# Antibody variants against a cytochrome c domain-containing protein

The target is a cytochrome c domain-containing protein from Actinomycetota: MRPHPLFAIAALLLAGACAGSPPPVPGADSGTADPVLVEGRGVWARSCSSCHAPDGSGGRGPSLRAMVERFPDSIDQMALVTEGRRGMPAFGGRYSDAEILAVVRYTREVLGTAPHPAGS

The starting binder is an antibody Fv: VH: EVQLVESGAEVKKPGSSVKVSCKASGGTSSSPTQSWVRQAPGQGLEWMGRIIRTLGLTRYAQKFQGRVTITADESTSTAYMELSSLRSEDTAVYYCARPSRDPDFPTLAYWGQGTTVTVSS VL: QSALTQPASVSGSLGQSVTISCTGTSSNIGGYDDVSWYQQHPGKAPNLMIYDTTRASGVSNRFSGSKSGNTASLTISGLQAEDEADYYCSSYDSKSAIVFGGGTKLTVL

The two are predicted to dock like this:
Amino acid sequence: MRPHPLFAIAALLLAGACAGSPPPVPGADSGTADPVLVEGRGVWARSCSSCHAPDGSGGRGPSLRAMVERFPDSIDQMALVTEGRRGMPAFGGRYSDAEILAVVRYTREVLGTAPHPAGS
Amino acid sequence: EVQLVESGAEVKKPGSSVKVSCKASGGTSSSPTQSWVRQAPGQGLEWMGRIIRTLGLTRYAQKFQGRVTITADESTSTAYMELSSLRSEDTAVYYCARPSRDPDFPTLAYWGQGTTVTVSS
Amino acid sequence: QSALTQPASVSGSLGQSVTISCTGTSSNIGGYDDVSWYQQHPGKAPNLMIYDTTRASGVSNRFSGSKSGNTASLTISGLQAEDEADYYCSSYDSKSAIVFGGGTKLTVL
Repeated sequence: MRPHPLFAIAALLLAGACAGSPPPVPGADSGTADPVLVEGRGVWARSCSSCHAPDGSGGRGPSLRAMVERFPDSIDQMALVTEGRRGMPAFGGRYSDAEILAVVRYTREVLGTAPHPAGS
Repeated sequence: EVQLVESGAEVKKPGSSVKVSCKASGGTSSSPTQSWVRQAPGQGLEWMGRIIRTLGLTRYAQKFQGRVTITADESTSTAYMELSSLRSEDTAVYYCARPSRDPDFPTLAYWGQGTTVTVSS
Repeated sequence: QSALTQPASVSGSLGQSVTISCTGTSSNIGGYDDVSWYQQHPGKAPNLMIYDTTRASGVSNRFSGSKSGNTASLTISGLQAEDEADYYCSSYDSKSAIVFGGGTKLTVL
């Protein structure tokens, strides 16, 4: 086995791991994913991840991985996304109500959930 | 600049209901959320609830849960608050209030003039 | 009764400074940067003065807001007769959504 191809492959894999993409919706690989969460991931990638990091861990904006704890009633989180806050634009009127609901669900059910399946 | 204009004063008997309206005018830059806040004579401000008008979703203060209904009619730019099973303790001025769309002020920037509701037997 | 505790009254002489406190818990003031201050003159609707540490449009720089832990403070410097009013703090609360303080009557002597 030539050592150079293995080094090139390993280096490429390591470089990819640093960039990260938004966590996949459960069931995406099998075609069983909740379509609302798939839509929410799309909104997240386009409009939210640049400030909150792809995995929701935070960057210019705060971490969104504990949204169920910060906003036990999801209606309060939807109001925040609609109204905006200092440094975060108001998304009411920019996105549809369905899109706002979808991204809020994505932050709560995908970003905020441990990697264990819902049946844990 | 958004202007919020509320319906006129009402005198009600105990056990009845009141429905206060709040019409918005003067622009499209106000937030789609709206709160209702009341103030009994000589007392402080008390948050009653909020509607996200575009979603039709409401959040009510626990004290008013079961007696208050907040609705909105987007075609007329008017929101409503209905309080049922009125008691003398519900005598108050009822305000509608909205955030601006400015994310630096996502709190109650615009207030109606207040609607006095008097509950007396 | 109020989720946020304010003194019932404060007073100060013209030209002096006063501070109005607003104390809550980690479920509201301590857990969020969401405190608002409202001024209310008799017979009038409340008027937003401060959100967090930022003054609303048209509000004099004599008004400033600050927060430490579970306590927010409104400081009014250079007191003027027109500052005599009731002042309310407000915050997001994780259980109740929005809560107000009981209000503070400011008397200018």

The site has an acidic face (target Asp73, Asp76, Glu83 and Asp97), which VH meets along with the nonpolar Met78 and Ala79. VL reaches target Phe71, Asp76 and the basic Arg70, Arg85 and Arg86. Binder residues are marked VH or VL, and numbering is sequential along each chain.

Nothing here is measured: all structures and effects on binding are computed.

## 1. VH Leu55Lys

VH Leu55Lys is predicted to diminish binding sharply and is dropped. The CDR-H2 leucine rests against target Asp97. Lysine could in principle pair with that acid, but the candidate has no reliable binding pose, so leucine's shape may matter more here than an opposite charge.

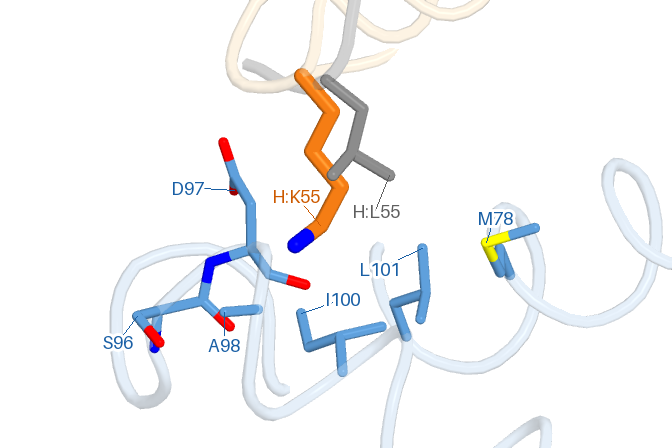
VH Leu55Lys overlaid on the earlier pose, with the old side chain gray, the new one orange, and target residues including Met78, Asp97 and Leu101 blue. The close-ups each come from a single predicted structure, whose polar contacts are dashed; a bond that most other predictions lack is treated as absent in the text.

## 2. VL Tyr51Asp

With VL Tyr51Asp the modelled interface improves, and this becomes the best design so far. The framework tyrosine only grazes target Arg85 and Arg86, whereas aspartate forms a salt bridge with Arg85. A small acid appears to suit this basic loop.

CDR-H3 also adjusts. VH Phe105 meets target Phe71, and VH Asp104 gains a backbone hydrogen bond with target Gly84, though it sits near the like-charged Glu83.

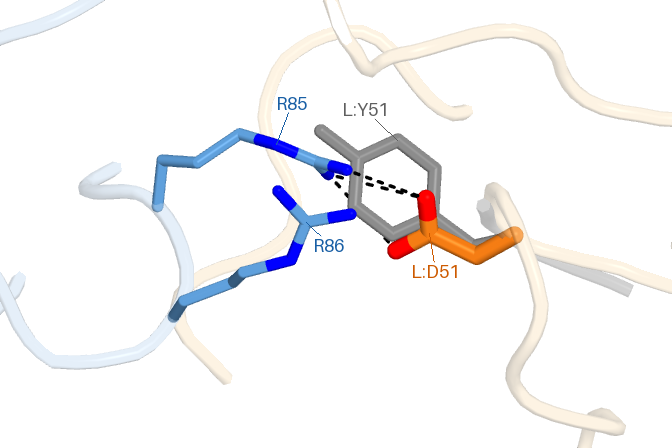
VL Tyr51Asp beside target Arg85 and Arg86.

## 3. VH Thr33Arg/Arg50Asn

VH Thr33Arg/Arg50Asn is expected to be a much weaker binder and is set aside. VH Thr33 hydrogen-bonds to target Glu83, while VH Arg50 pairs with target Asp76 and lies against Ala79. The candidate cannot be placed with confidence. Crowding near Glu83 or loss of the salt bridge could be responsible, and the pair does not separate them.

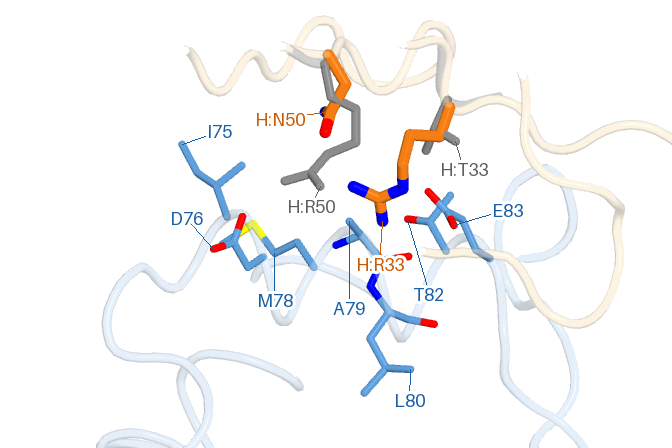
VH Thr33Arg/Arg50Asn overlaid on the earlier pose, near target Asp76, Ala79 and Glu83.

## 4. VL Tyr32Arg

VL Tyr32Arg is predicted to be very harmful, so tyrosine stays. In CDR-L1 it leans on target Arg70 and hydrogen-bonds to that residue's backbone. No dependable pose emerges with arginine, plausibly because it brings positive charge to an already basic patch.

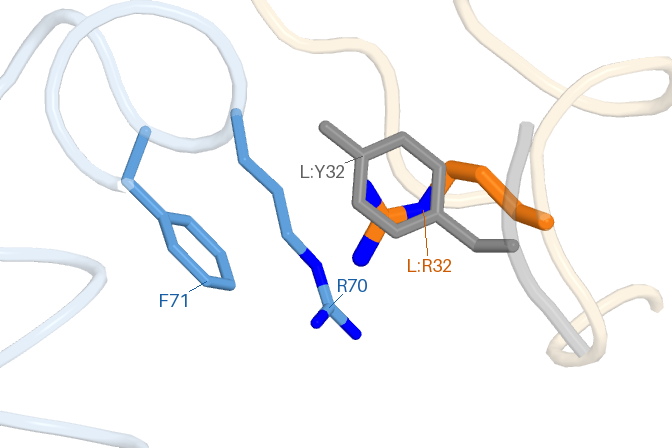
VL Tyr32Arg with target Arg70 and Phe71.

## 5. VL Gly31Asp/Tyr92Ile

VL Gly31Asp/Tyr92Ile is a far poorer predicted binder and is not kept. The VL Gly31 backbone hydrogen-bonds to target Arg70. In CDR-L3, VL Tyr92 contacts target Phe71 and hydrogen-bonds to Asp76. Isoleucine lacks both ring and hydroxyl, and aspartate may not fit where glycine does, but with the new pose uncertain, neither can be singled out.

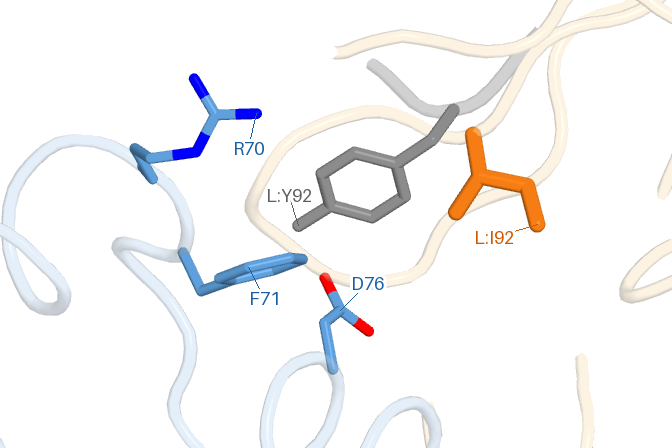
VL Tyr92Ile overlaid on the earlier pose, with target Arg70, Phe71 and Asp76.

## 6. VH Ile52Thr/VL Asp33Tyr

The modelled interface deteriorates badly with VH Ile52Thr/VL Asp33Tyr, and both mutations are discarded. VH Ile52 covers target Met78 and Ala79, while VL Asp33 makes backbone hydrogen bonds to target Arg85 and Arg86. The candidate, whose placement is unresolved, gives up both nonpolar surface and a negative charge. Either loss might matter.

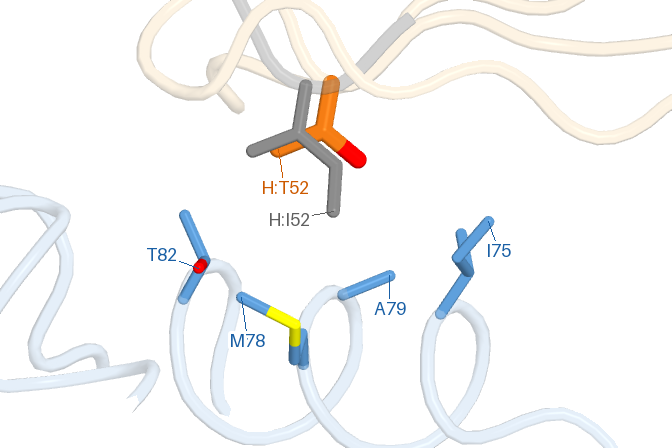
VH Ile52Thr among target Ile75, Met78, Ala79 and Thr82.

## 7. VL Asp33Tyr

On its own, VL Asp33Tyr is also predicted to diminish binding greatly and is rejected. It yields no trustworthy pose and could account for the previous result, leaving VH Ile52Thr unjudged. Although the aspartate bonds through its backbone, its charge or small size probably helps CDR-L1 sit against the target arginines.

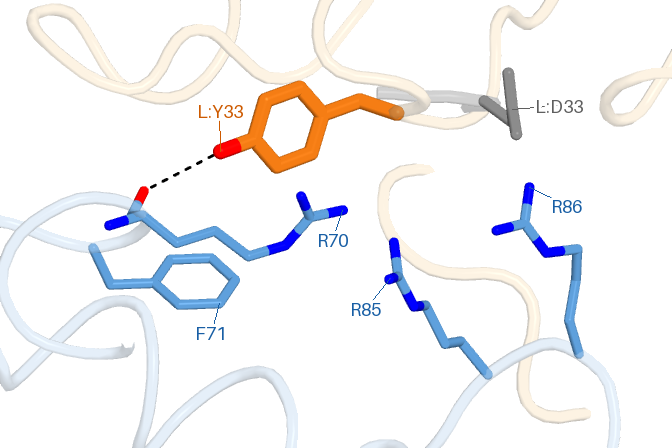
VL Asp33Tyr with target Arg70, Phe71, Arg85 and Arg86.

## 8. VL Gly31Ala

The VL Gly31Ala candidate is expected to be a far weaker binder, and glycine remains. Alanine could in principle keep the backbone hydrogen bond to target Arg70, yet one added methyl group leaves the complex without a convincing pose. The loop may need a backbone conformation that only glycine adopts easily, which would also fit candidate 5.

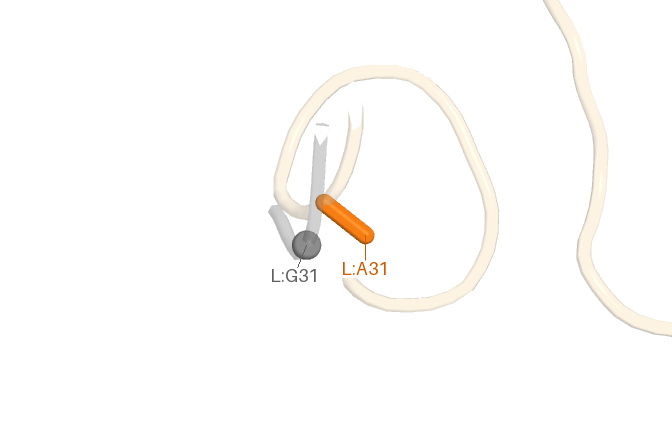
VL Gly31Ala, with no target residue near enough to be drawn.

## 9. VH Arg59His

VH Arg59His gives a much poorer predicted binder and is not carried forward. The CDR-H2 arginine lies across target Asp73 and Asp76, forming salt bridges with them. Histidine is shorter and mostly uncharged, so it probably cannot do the same, although its own contacts cannot be read reliably.

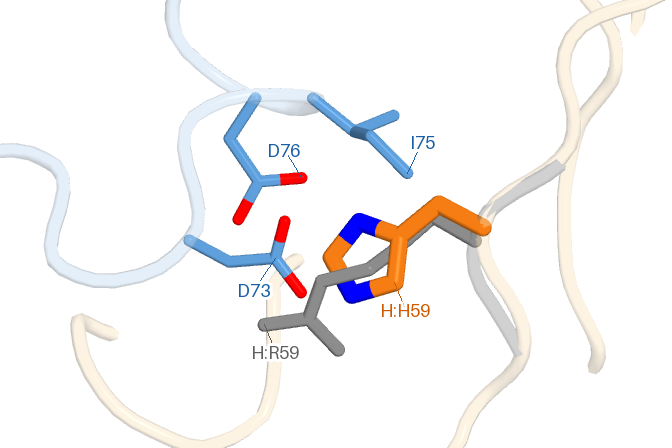
VH Arg59His overlaid on the earlier pose, beside target Asp73, Ile75 and Asp76.

## 10. VH Arg50Lys

VH Arg50Lys is predicted to be severely harmful, so arginine is retained. Lysine keeps the charge that pairs with target Asp76, but the candidate has no well-defined pose. This suggests that the reach and flat guanidinium group of arginine matter beside target Asp76 and Ala79, consistent with the asparagine in candidate 3.

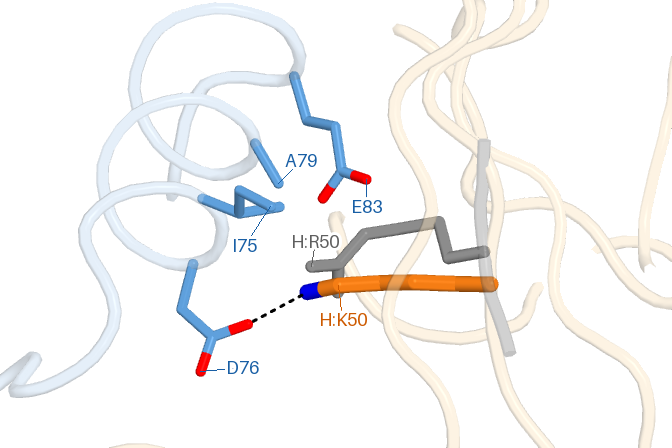
VH Arg50Lys with target Ile75, Asp76, Ala79 and Glu83.

## 11. VL Tyr92Met

With VL Tyr92Met the modelled interface deteriorates greatly, and the best design so far stands. Methionine might cover target Phe71, but it cannot replace the tyrosine's hydrogen bond to Asp76. As with the isoleucine in candidate 5, the pose is uncertain. The position seems to favor a ring bearing a hydroxyl.

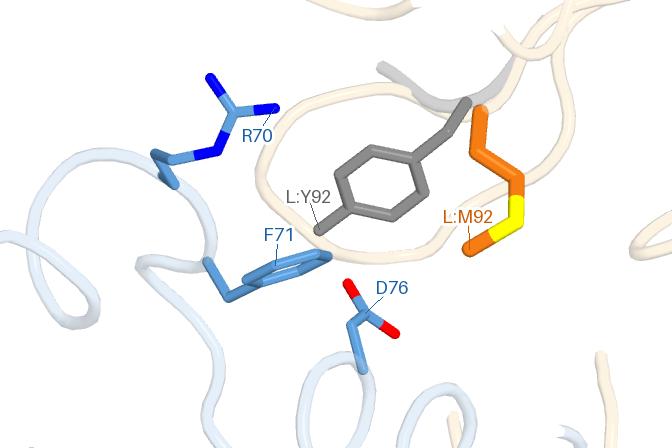
VL Tyr92Met overlaid on the earlier pose, near target Arg70, Phe71 and Asp76.

## 12. VH Pro32Lys/Arg101Gly

VH Pro32Lys/Arg101Gly is predicted to boost binding, and both mutations join VL Tyr51Asp in the best design so far. The CDR-H1 proline contacts only target Thr82. Lysine keeps that contact, forms a salt bridge with target Asp97 and hydrogen-bonds to the Gly92 backbone, while its own backbone bonds to Glu83. VH Arg101 by now merely brushes target Ala90, and glycine is similarly peripheral.

VH Ser31 and Thr33 add hydrogen bonds to target Glu83, and the VH Leu55 backbone bonds to target Asp97. The CDR-H3 contacts gained in candidate 2 disappear, including the like-charge approach. Lysine looks the likelier contributor, but no candidate isolates it.

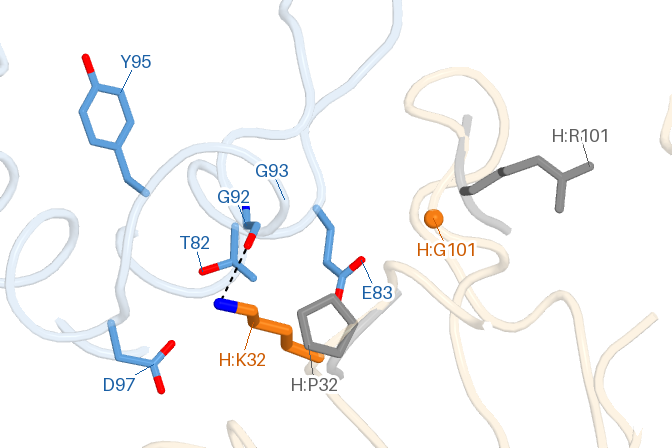
VH Pro32Lys/Arg101Gly with target residues including Thr82, Glu83, Gly92 and Asp97.

## 13. VH Leu57Phe/Gly101Ile

VH Leu57Phe/Gly101Ile is predicted to be harmless but no help, and is not adopted. Phenylalanine extends the leucine's contact with target Met78 to Asp97 and Leu101, while isoleucine finds no lasting partner. VH Leu55 reaches target Ala98, but VH Thr54 loses its hydrogen bond to target Asp97. The gains and the loss may cancel.

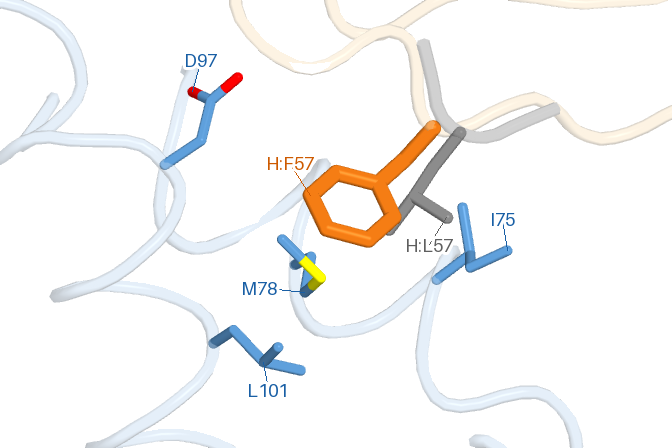
VH Leu57Phe among target Ile75, Met78, Asp97 and Leu101.

## 14. VH Pro103Tyr/VL Tyr32Glu

Predicted binding is about unchanged with VH Pro103Tyr/VL Tyr32Glu, so neither is kept. The new CDR-H3 tyrosine preserves proline's contact with target Arg85 and backbone bond with Arg86, and trades Gly84 for Met88 and Pro89. VL Glu32 gives up target Arg70 and Phe71 and only skims Arg85. The CDR-H3 contacts of candidate 2 return, while backbone bonds from VH Leu55 to target Asp97 and VL Asp33 to target Arg85 vanish.

VL Tyr32 is thus replaceable in this pairing. That hints that positive charge is the problem in candidate 4, although the mutations here may offset each other.

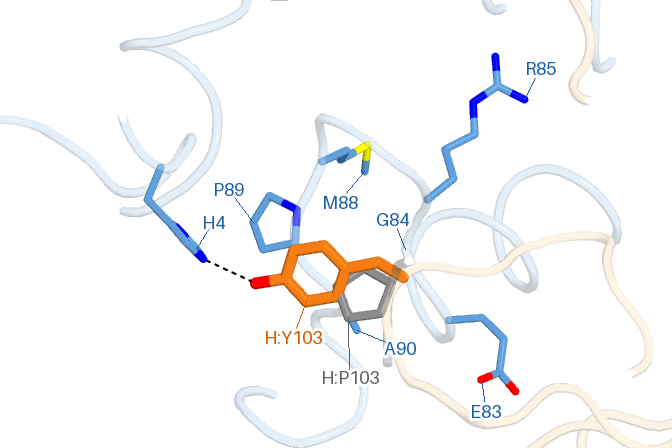
VH Pro103Tyr with target residues including Gly84, Arg85, Met88 and Pro89.

## 15. VH Pro103Gly

VH Pro103Gly is expected to be a stronger binder and becomes the best design so far. Proline's packing against target Gly84 and Arg85 goes, but glycine keeps the backbone hydrogen bond with Arg86 and also bonds to the Glu83 backbone. VH Phe105 settles against target Phe71, Ala79 and Leu80.

Glycine offers flexibility and the amide hydrogen that proline lacks, which may let CDR-H3 fit more closely. This apparently outweighs losing the same VH Leu55 and VL Asp33 backbone bonds as in candidate 14.

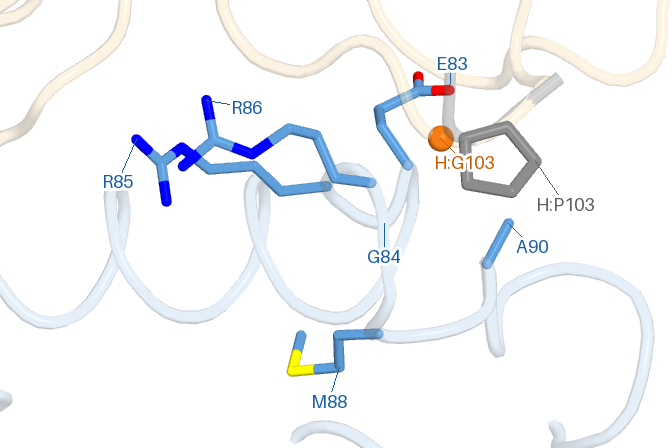
VH Pro103Gly beside target Glu83, Gly84, Arg85 and Arg86.

## 16. VH Ile52Leu

VH Ile52Leu is a comparable predicted binder, and isoleucine stays. At this stage isoleucine contacts target Met78, whereas leucine also reaches Ala79. VH Leu55 regains its backbone bond to target Asp97, but VH Asp104 again approaches the like-charged target Glu83. Either branched nonpolar side chain seems adequate.

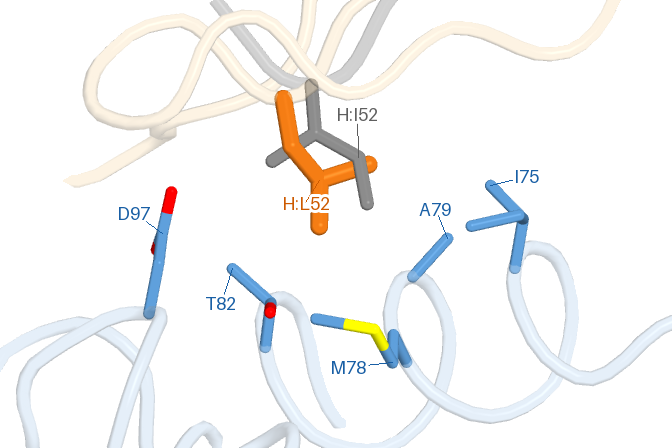
VH Ile52Leu with target residues including Met78, Ala79 and Thr82.

## The final design and what the target favors

The overall best is candidate 15, carrying VH Pro32Lys/Arg101Gly/Pro103Gly and VL Tyr51Asp: VH: EVQLVESGAEVKKPGSSVKVSCKASGGTSSSKTQSWVRQAPGQGLEWMGRIIRTLGLTRYAQKFQGRVTITADESTSTAYMELSSLRSEDTAVYYCARPSGDGDFPTLAYWGQGTTVTVSS VL: QSALTQPASVSGSLGQSVTISCTGTSSNIGGYDDVSWYQQHPGKAPNLMIDDTTRASGVSNRFSGSKSGNTASLTISGLQAEDEADYYCSSYDSKSAIVFGGGTKLTVL

It is a far better predicted binder than the start, with a confidently modelled interface.

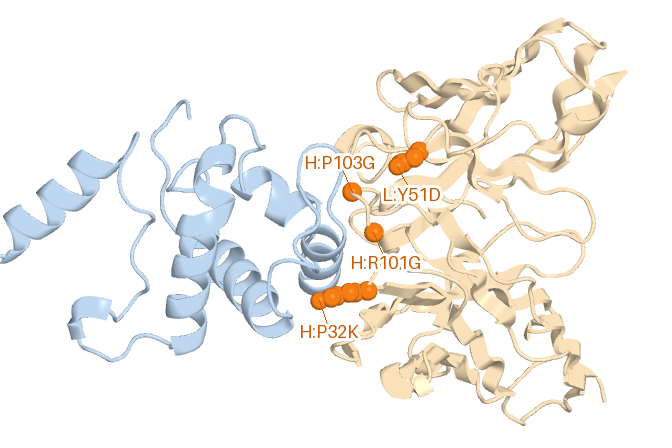
The whole final complex, with the target pale blue, the binder pale orange and side chains that differ from the start as orange spheres.

On the acidic face, the predictions favor arginine at VH 50 and 59, facing target Asp76 and, for the latter, Asp73. VL Tyr92 links target Asp76 and Phe71. Small hydroxyl side chains at VH 31 and 33 serve target Glu83, while VH Thr54 and Lys32 engage target Asp97, the lysine being favored together with VH Gly101. Nonpolar side chains suit VH 52, 55 and 57 around target Met78 and Asp97, with some apparent latitude at 52 and 57. In CDR-H3, the preferred arrangement has VH Gly103 pairing with the target backbone and VH Phe105 covering target Phe71, Ala79 and Leu80.

Near target Arg85 and Arg86, the predictions favor aspartates in VL. In the final model VL Asp34 makes the salt bridges. VL Asp33 and Asp51 show no steady contact there, yet each fares better than tyrosine when compared earlier.

The predictions argue against adding positive charge at VL 32 or VH 55, giving VL Gly31 a side chain, or making VL Tyr92 aliphatic. Even lysine for VH Arg50 or histidine for VH Arg59 is expected to weaken binding greatly.